Client: The target is a nuclear transport factor 2 family protein: MANVLEDIKAIEQLKYRYFRAGDTRNWGLLEATLDPDIRASYGNGLEFDSAAELVETVRKAMDNSRLTVHFAHHPEIDVDGDEASGTWLLRFRSVQKANRQLVEGAGIYTDEYRRGADGTWRISRTMLERLYEFQTSFDDTPSFELTADHLAD

The starting minibinder is: SAPAELQARIREGIEILKNGSPEAVRAIKAGVMDLVDEYQRLKNDPDMTPEIVAEILKLMVLDFNLV

Structure prediction before any mutation:
Amino acid sequence: MANVLEDIKAIEQLKYRYFRAGDTRNWGLLEATLDPDIRASYGNGLEFDSAAELVETVRKAMDNSRLTVHFAHHPEIDVDGDEASGTWLLRFRSVQKANRQLVEGAGIYTDEYRRGADGTWRISRTMLERLYEFQTSFDDTPSFELTADHLAD
Amino acid sequence: SAPAELQARIREGIEILKNGSPEAVRAIKAGVMDLVDEYQRLKNDPDMTPEIVAEILKLMVLDFNLV
């Protein structure tokens, strides 16, 4: 019989891996956090109904022109057996090297999770509602200098 | 064709979102929903190739700074 606090902790770590995977461009890890039949909605018609399609789309879009970091905050998680739900505050930052911009924003993730037959929790549904986003140009802060970029290879 | 014209606009948007000036990026971001709406109107057109579908999704990933 699963301990609810252990399940909550496992789901928290699952969401942390989701963001780390995307931010480090580890596509295999990203796909491992997702139910193969995930239902995902990121707003404005950006929707997916499979993990493979979601991961391939993000992989094709992302390259070294951008550095991102996504922060998961303040989870509220409810567990009911092999299913769970959660809400998260998202903050993100994107350093956009080629067009010399800093983008930051926030949103609310509303997720569903499912424990598979192997005992592993995966994200089975995710919905992002955006709160705000802004951008500024490095040309307006000429002292800005990206002094390290260890993902650029 | 209308799908080909849409594809050219999508590709221009992708280029601008990656490499464009702040003013050009702002203009593209303000118009992304018009591109999405045009895509929805054309989605059953036989000239809507899988490539065009992949490109509009890429545009939206870039516009949203998605992970």

Consultant: All the structures and outcomes here are computed predictions, with no experimental measurement behind them.

Client: Any binding penalty from K18R in the first trial?

Consultant: None is predicted, and no bonus either. In binder helix 1, K18 forms a salt bridge with target D63. Arginine keeps it and adds hydrogen bonds to target K60, A61 and N99, so either positive residue seems to serve. The starting design remains the current lead.

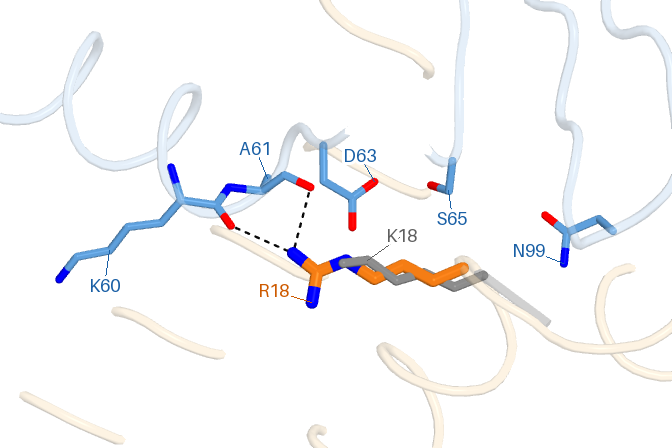
K18R near target K60, A61, D63 and N99, with the old side chain gray, the new one orange and target residues blue. Throughout, dashed lines are the polar contacts of just the one model drawn; the description keeps to bonds found in a majority of the models.

Client: How would you classify the effect of N19S with L62P on binding?

Consultant: Greatly decreased, in the prediction. Binder N19 only grazes target A98 and N99, while L62, in helix 3, rests against target R66 and hydrogen-bonds to it through the backbone. The variant has no reliable placement. Proline may distort the helix, though the two edits aren't separated.

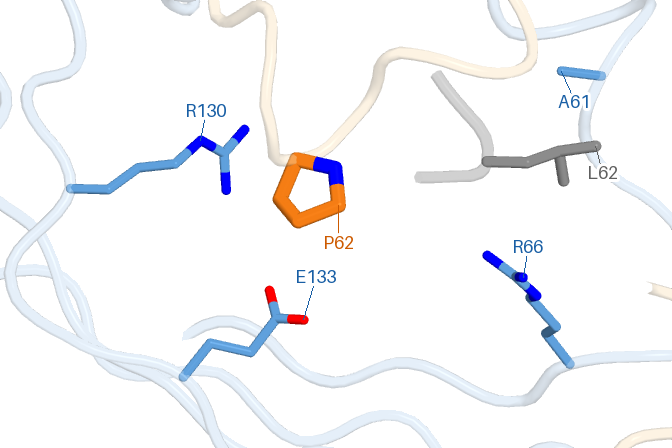
L62P laid onto the earlier design's pose, near target A61, R66, R130 and E133.

Client: Does M33L with V61W weaken binding?

Consultant: No, predicted binding looks unaffected. In helix 3, tryptophan keeps valine's contacts with target L46 and A61 and also reaches V58. In helix 2, leucine loses methionine's contact with target N44. A gain and a loss may cancel, and neither edit is kept.

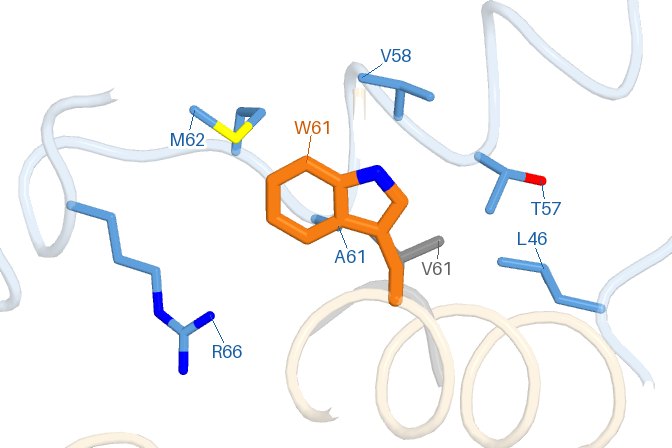
V61W beside target L46, V58 and A61.

Client: Is there a penalty for L66W?

Consultant: Yes, a predicted penalty. L66, in the binder's tail loop, lies against target Y42, and with tryptophan there the binding pose becomes uncertain. The double ring is probably too bulky for this spot.

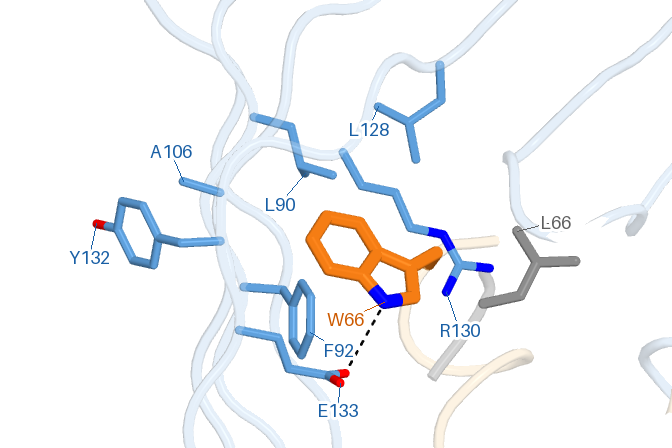
L66W with target L90, F92, L128 and R130.

Client: Is binding increased, decreased or unchanged by L57E?

Consultant: Essentially unchanged, as modelled. L57 in helix 3 only brushes the target here. Glutamate contacts target L46 but sits near the like charge of target E53, which may offset any benefit. The edit isn't carried forward.

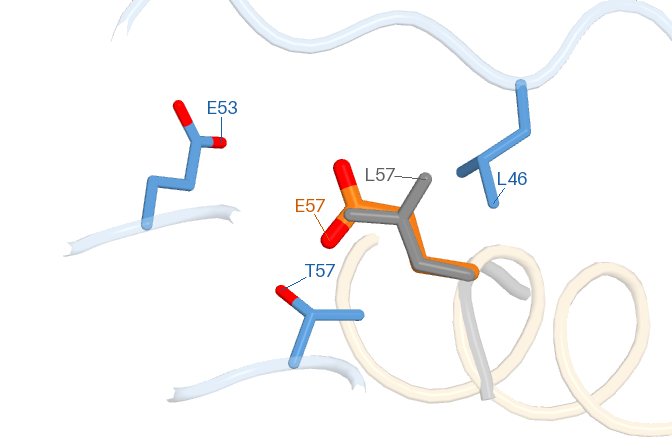
L57E near target L46, E53 and T57.

Client: Does K58E weaken binding?

Consultant: No, it is predicted to strengthen it greatly. Lysine at this helix 3 position touches target A61, whereas glutamate also lies against target K60. Replacing a positive charge with a negative one beside that lysine plausibly turns repulsion into attraction. Binder K18 also gains a hydrogen bond to the target K60 backbone. This variant becomes the current lead.

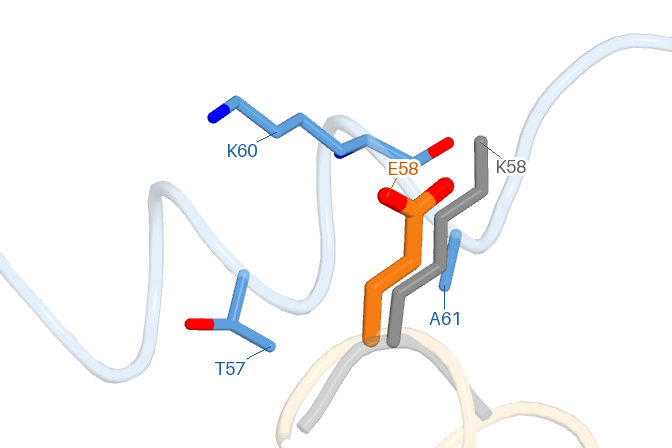
K58E beside target T57, K60 and A61.

Client: Any cost to binding from K18Q with L57T?

Consultant: Yes, a large predicted cost. Neutral glutamine loses lysine's salt bridge to target D63 and its hydrogen bond to the target K60 backbone. Threonine keeps leucine's contact with target F48 but trades target E53 for T57. The lost charge pair is a likely contributor, though either edit could be responsible.

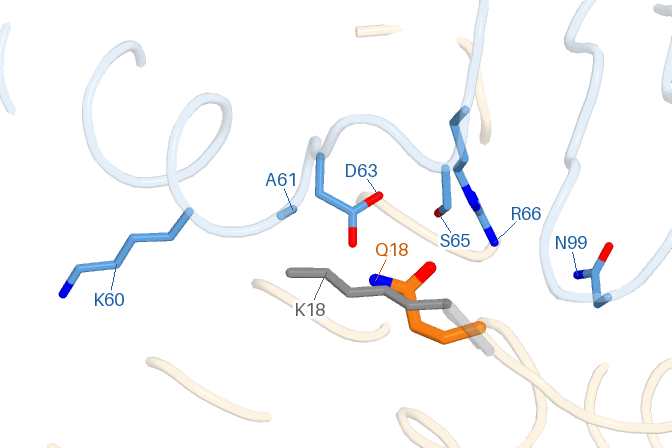
K18Q near target K60, D63, S65 and N99.

Client: Which way does V61K move binding?

Consultant: Sharply down, by prediction. Binder V61 sits on a nonpolar patch formed by target L46 and A61, and the lysine variant finds no dependable pose. Burying a charge on that patch is probably expensive.

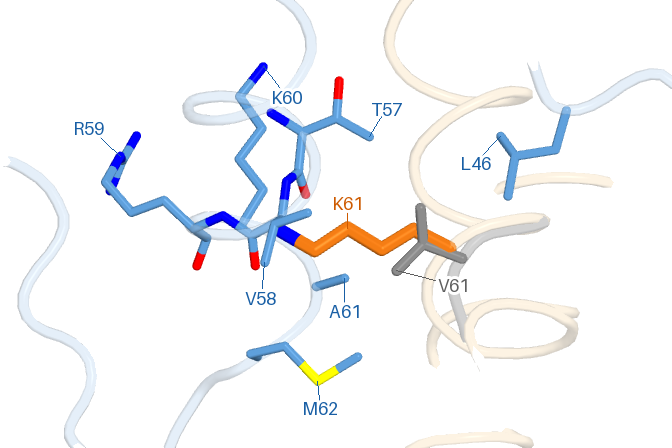
V61K laid onto the earlier design's pose, near target L46, V58 and A61.

Client: Does K29N with E58K weaken binding?

Consultant: Yes, it is expected to. Binder position 29, in helix 2, makes only glancing contact before and after. Restoring lysine at 58 removes the contact with target K60, and binder K18 loses its bond to that residue's backbone. This mirrors the K58E trial, so the reversal is the likelier cause.

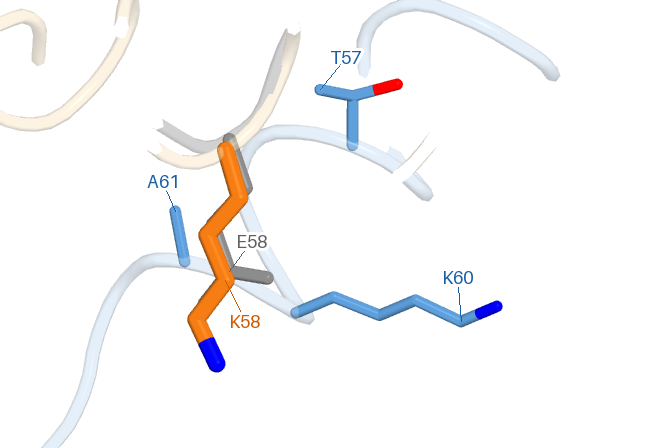
E58K beside target T57, K60 and A61.

Client: Any binding penalty from L62Y?

Consultant: Yes, a heavy one in the prediction. Tyrosine keeps leucine's contacts with target A61 and R66 and adds hydrogen bonds to target S65 and R66. However, binder L17 and G20 lose their backbone bonds to target R66 and N99. The larger ring may push the end of helix 1 out of place.

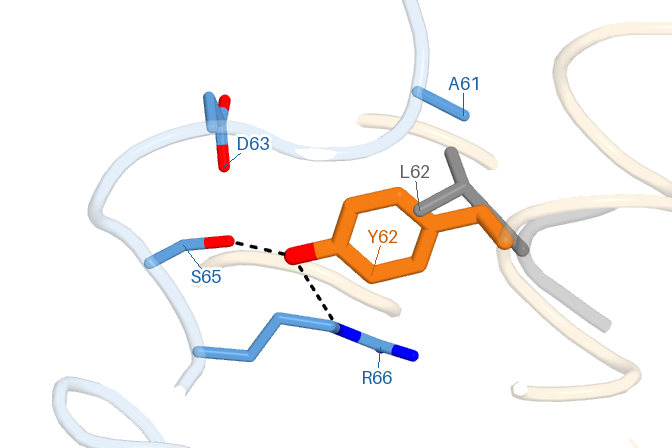
L62Y among target A61, D63, S65 and R66.

Client: How would you classify the effect of L66T?

Consultant: Predicted binding is increased. In the current lead, L66 rests on target L128 and R130. Threonine instead contacts target H70 and F92 and hydrogen-bonds to H70, while binder V67 gains a backbone bond to target Y42. A small hydroxyl-bearing side chain seems to suit this partly polar site. L66T joins K58E in the current lead.

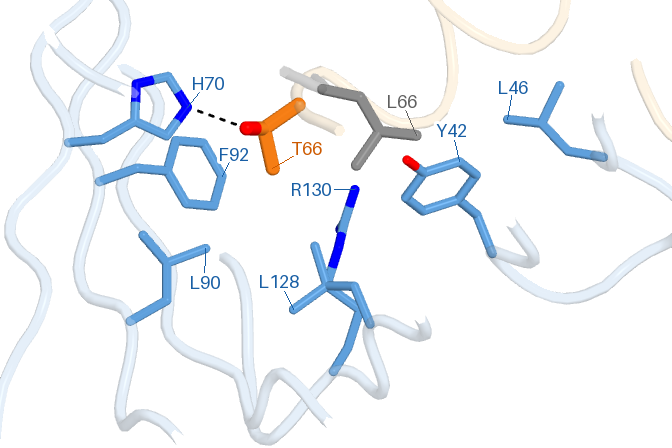
L66T with target Y42, H70, F92, L128 and R130.

Client: Does V53K with F64Q weaken binding?

Consultant: No, the pair strengthens modelled binding. Both sit in helix 3. V53 has no stable contact, whereas lysine forms a salt bridge with target E53. Glutamine gives up phenylalanine's contact with target Y42, stays against target L46 and R130, and adds hydrogen bonds to R130 and the target G43 backbone. Either edit could supply the gain, and both enter the current lead.

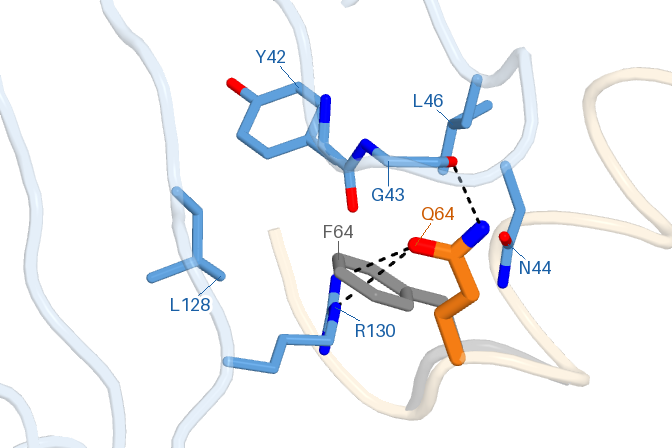
F64Q beside target Y42, G43, L46 and R130.

Client: Is there a penalty for V61W with Q64D?

Consultant: Yes, a large one is predicted. Tryptophan spreads over more of the target, including F48, L54 and V58. Aspartate forms a salt bridge with target R130 but loses glutamine's bond to target G43, and binder T66 loses its bond to target H70. V61W is tolerated alongside M33L, which casts suspicion on aspartate or the combination without settling it.

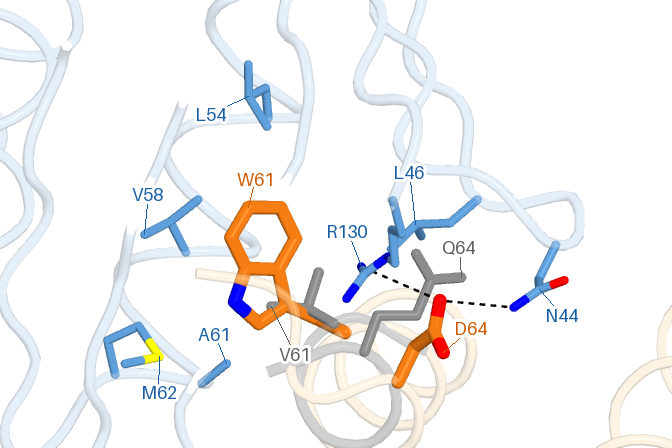
V61W and Q64D with target N44, L46, L54, V58 and R130.

Client: Is binding increased, decreased or unchanged by K18H with E58D?

Consultant: Greatly decreased, as computed. Histidine hydrogen-bonds to target S65 but lacks lysine's salt bridge with target D63. Aspartate keeps glutamate's charge yet scarcely reaches target K60 and A61. Reach may matter at both positions, though their shares of the loss are unknown.

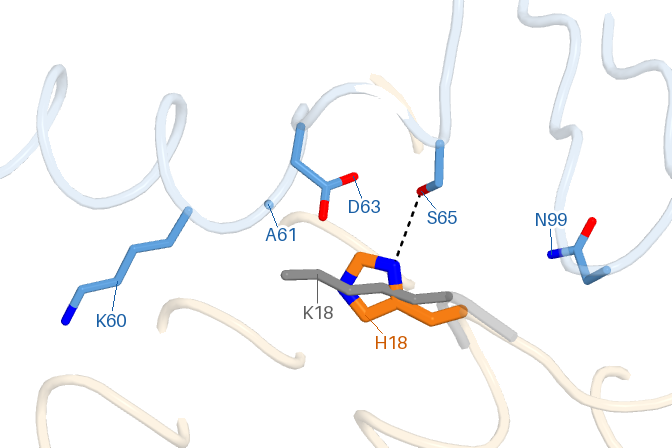
K18H near target K60, D63, S65 and N99.

Client: Does L17F with L62Y weaken binding?

Consultant: Yes, predicted binding falls steeply. In helix 1, phenylalanine loses the backbone bond from L17 to target R66. Tyrosine bonds to target D63 and the K60 backbone, while binder K18 loses its own bond to that backbone. L62Y alone is already costly in an earlier design, so the role of L17F is unclear.

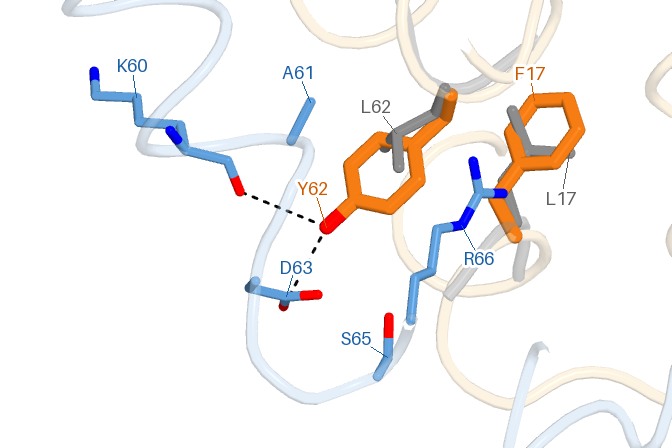
L62Y and L17F near target K60, D63 and R66.

Client: Any binding penalty from L57V?

Consultant: Yes, a computed penalty. Valine still touches target F48 but shifts from target E53 to T57, and the salt bridge from binder K53 to target E53 disappears. A shorter, beta-branched side chain may seat this part of helix 3 less well.

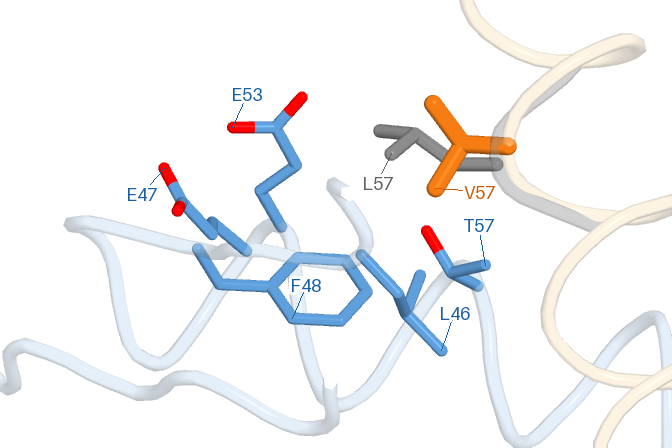
L57V beside target F48, E53 and T57.

Client: How would you classify E58Y?

Consultant: Expected binding is decreased. Tyrosine still lies against target K60 and A61, but binder K18 loses its bond to the target K60 backbone. Contact alone apparently can't replace glutamate's negative charge.

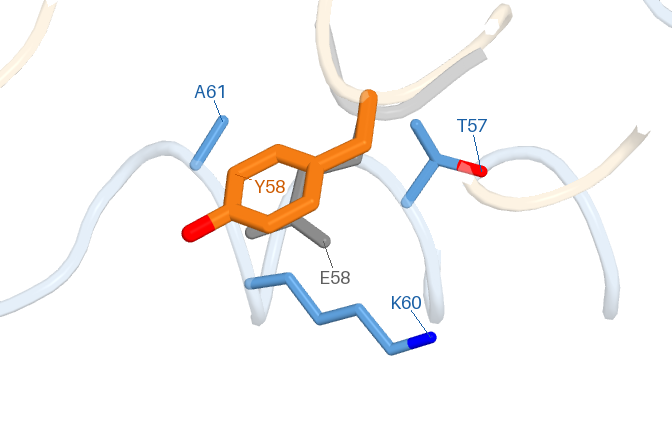
E58Y beside target T57, K60 and A61.

Client: Does K53R weaken binding?

Consultant: No, binding looks unaffected in the prediction. Arginine preserves the salt bridge with target E53, suggesting that either long, positive side chain will do. The current lead keeps lysine.

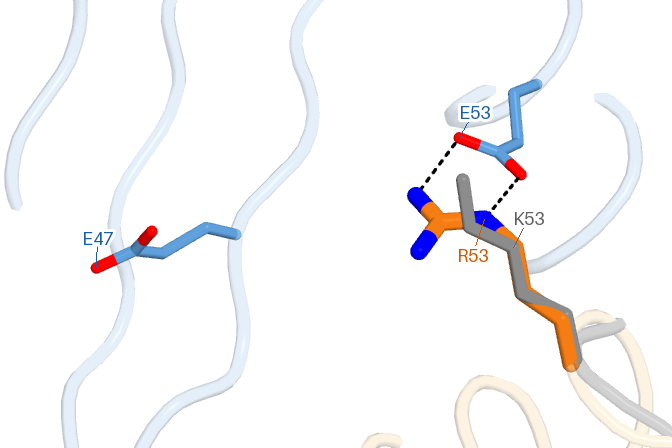
K53R near target E47 and E53.

Client: Which design is best overall?

Consultant: The one carrying V53K, K58E, F64Q and L66T. It is predicted to bind far better than the start, with a confidently modelled interface: SAPAELQARIREGIEILKNGSPEAVRAIKAGVMDLVDEYQRLKNDPDMTPEIKAEILELMVLDQNTV

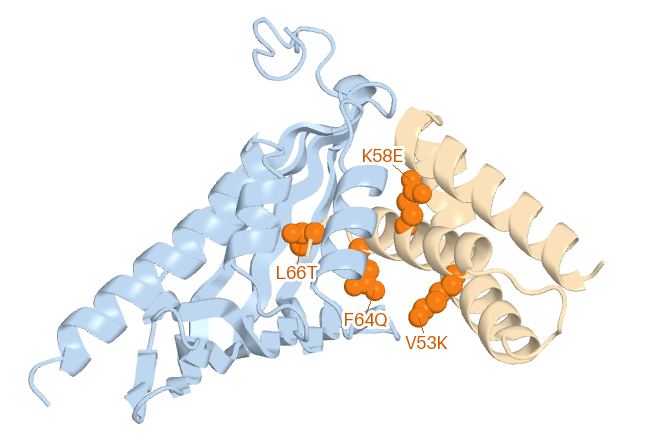
The whole final complex, with the target pale blue, the binder pale orange and side chains that differ from the start as orange spheres.

Client: What does this target want from a binder?

Consultant: The predictions favor an interface carried by helix 3, the tail loop and the end of helix 1, with long charged side chains matched to the target. That means glutamate at binder 58 beside target K60, and lysine or arginine at binder 18 and 53, facing target D63 and E53.

They also favor a nonpolar residue at binder 61 on target L46 and A61, and leucine at binder 57 and 62. Toward the tail they prefer neutral hydrogen-bonding groups: threonine at 66 for target H70, and glutamine at 64 for target G43 and R130, although its gain appears only together with V53K.

On the binder, they argue against lysine at 58 or 61, valine at 57, and large aromatic rings at 58, 62 or 66. Proline at 62, aspartate at 58 or 64, and glutamine or histidine at 18 also look risky, on the evidence of paired edits only. Extra local contacts seem to be a poor trade when they displace hydrogen bonds elsewhere in the interface.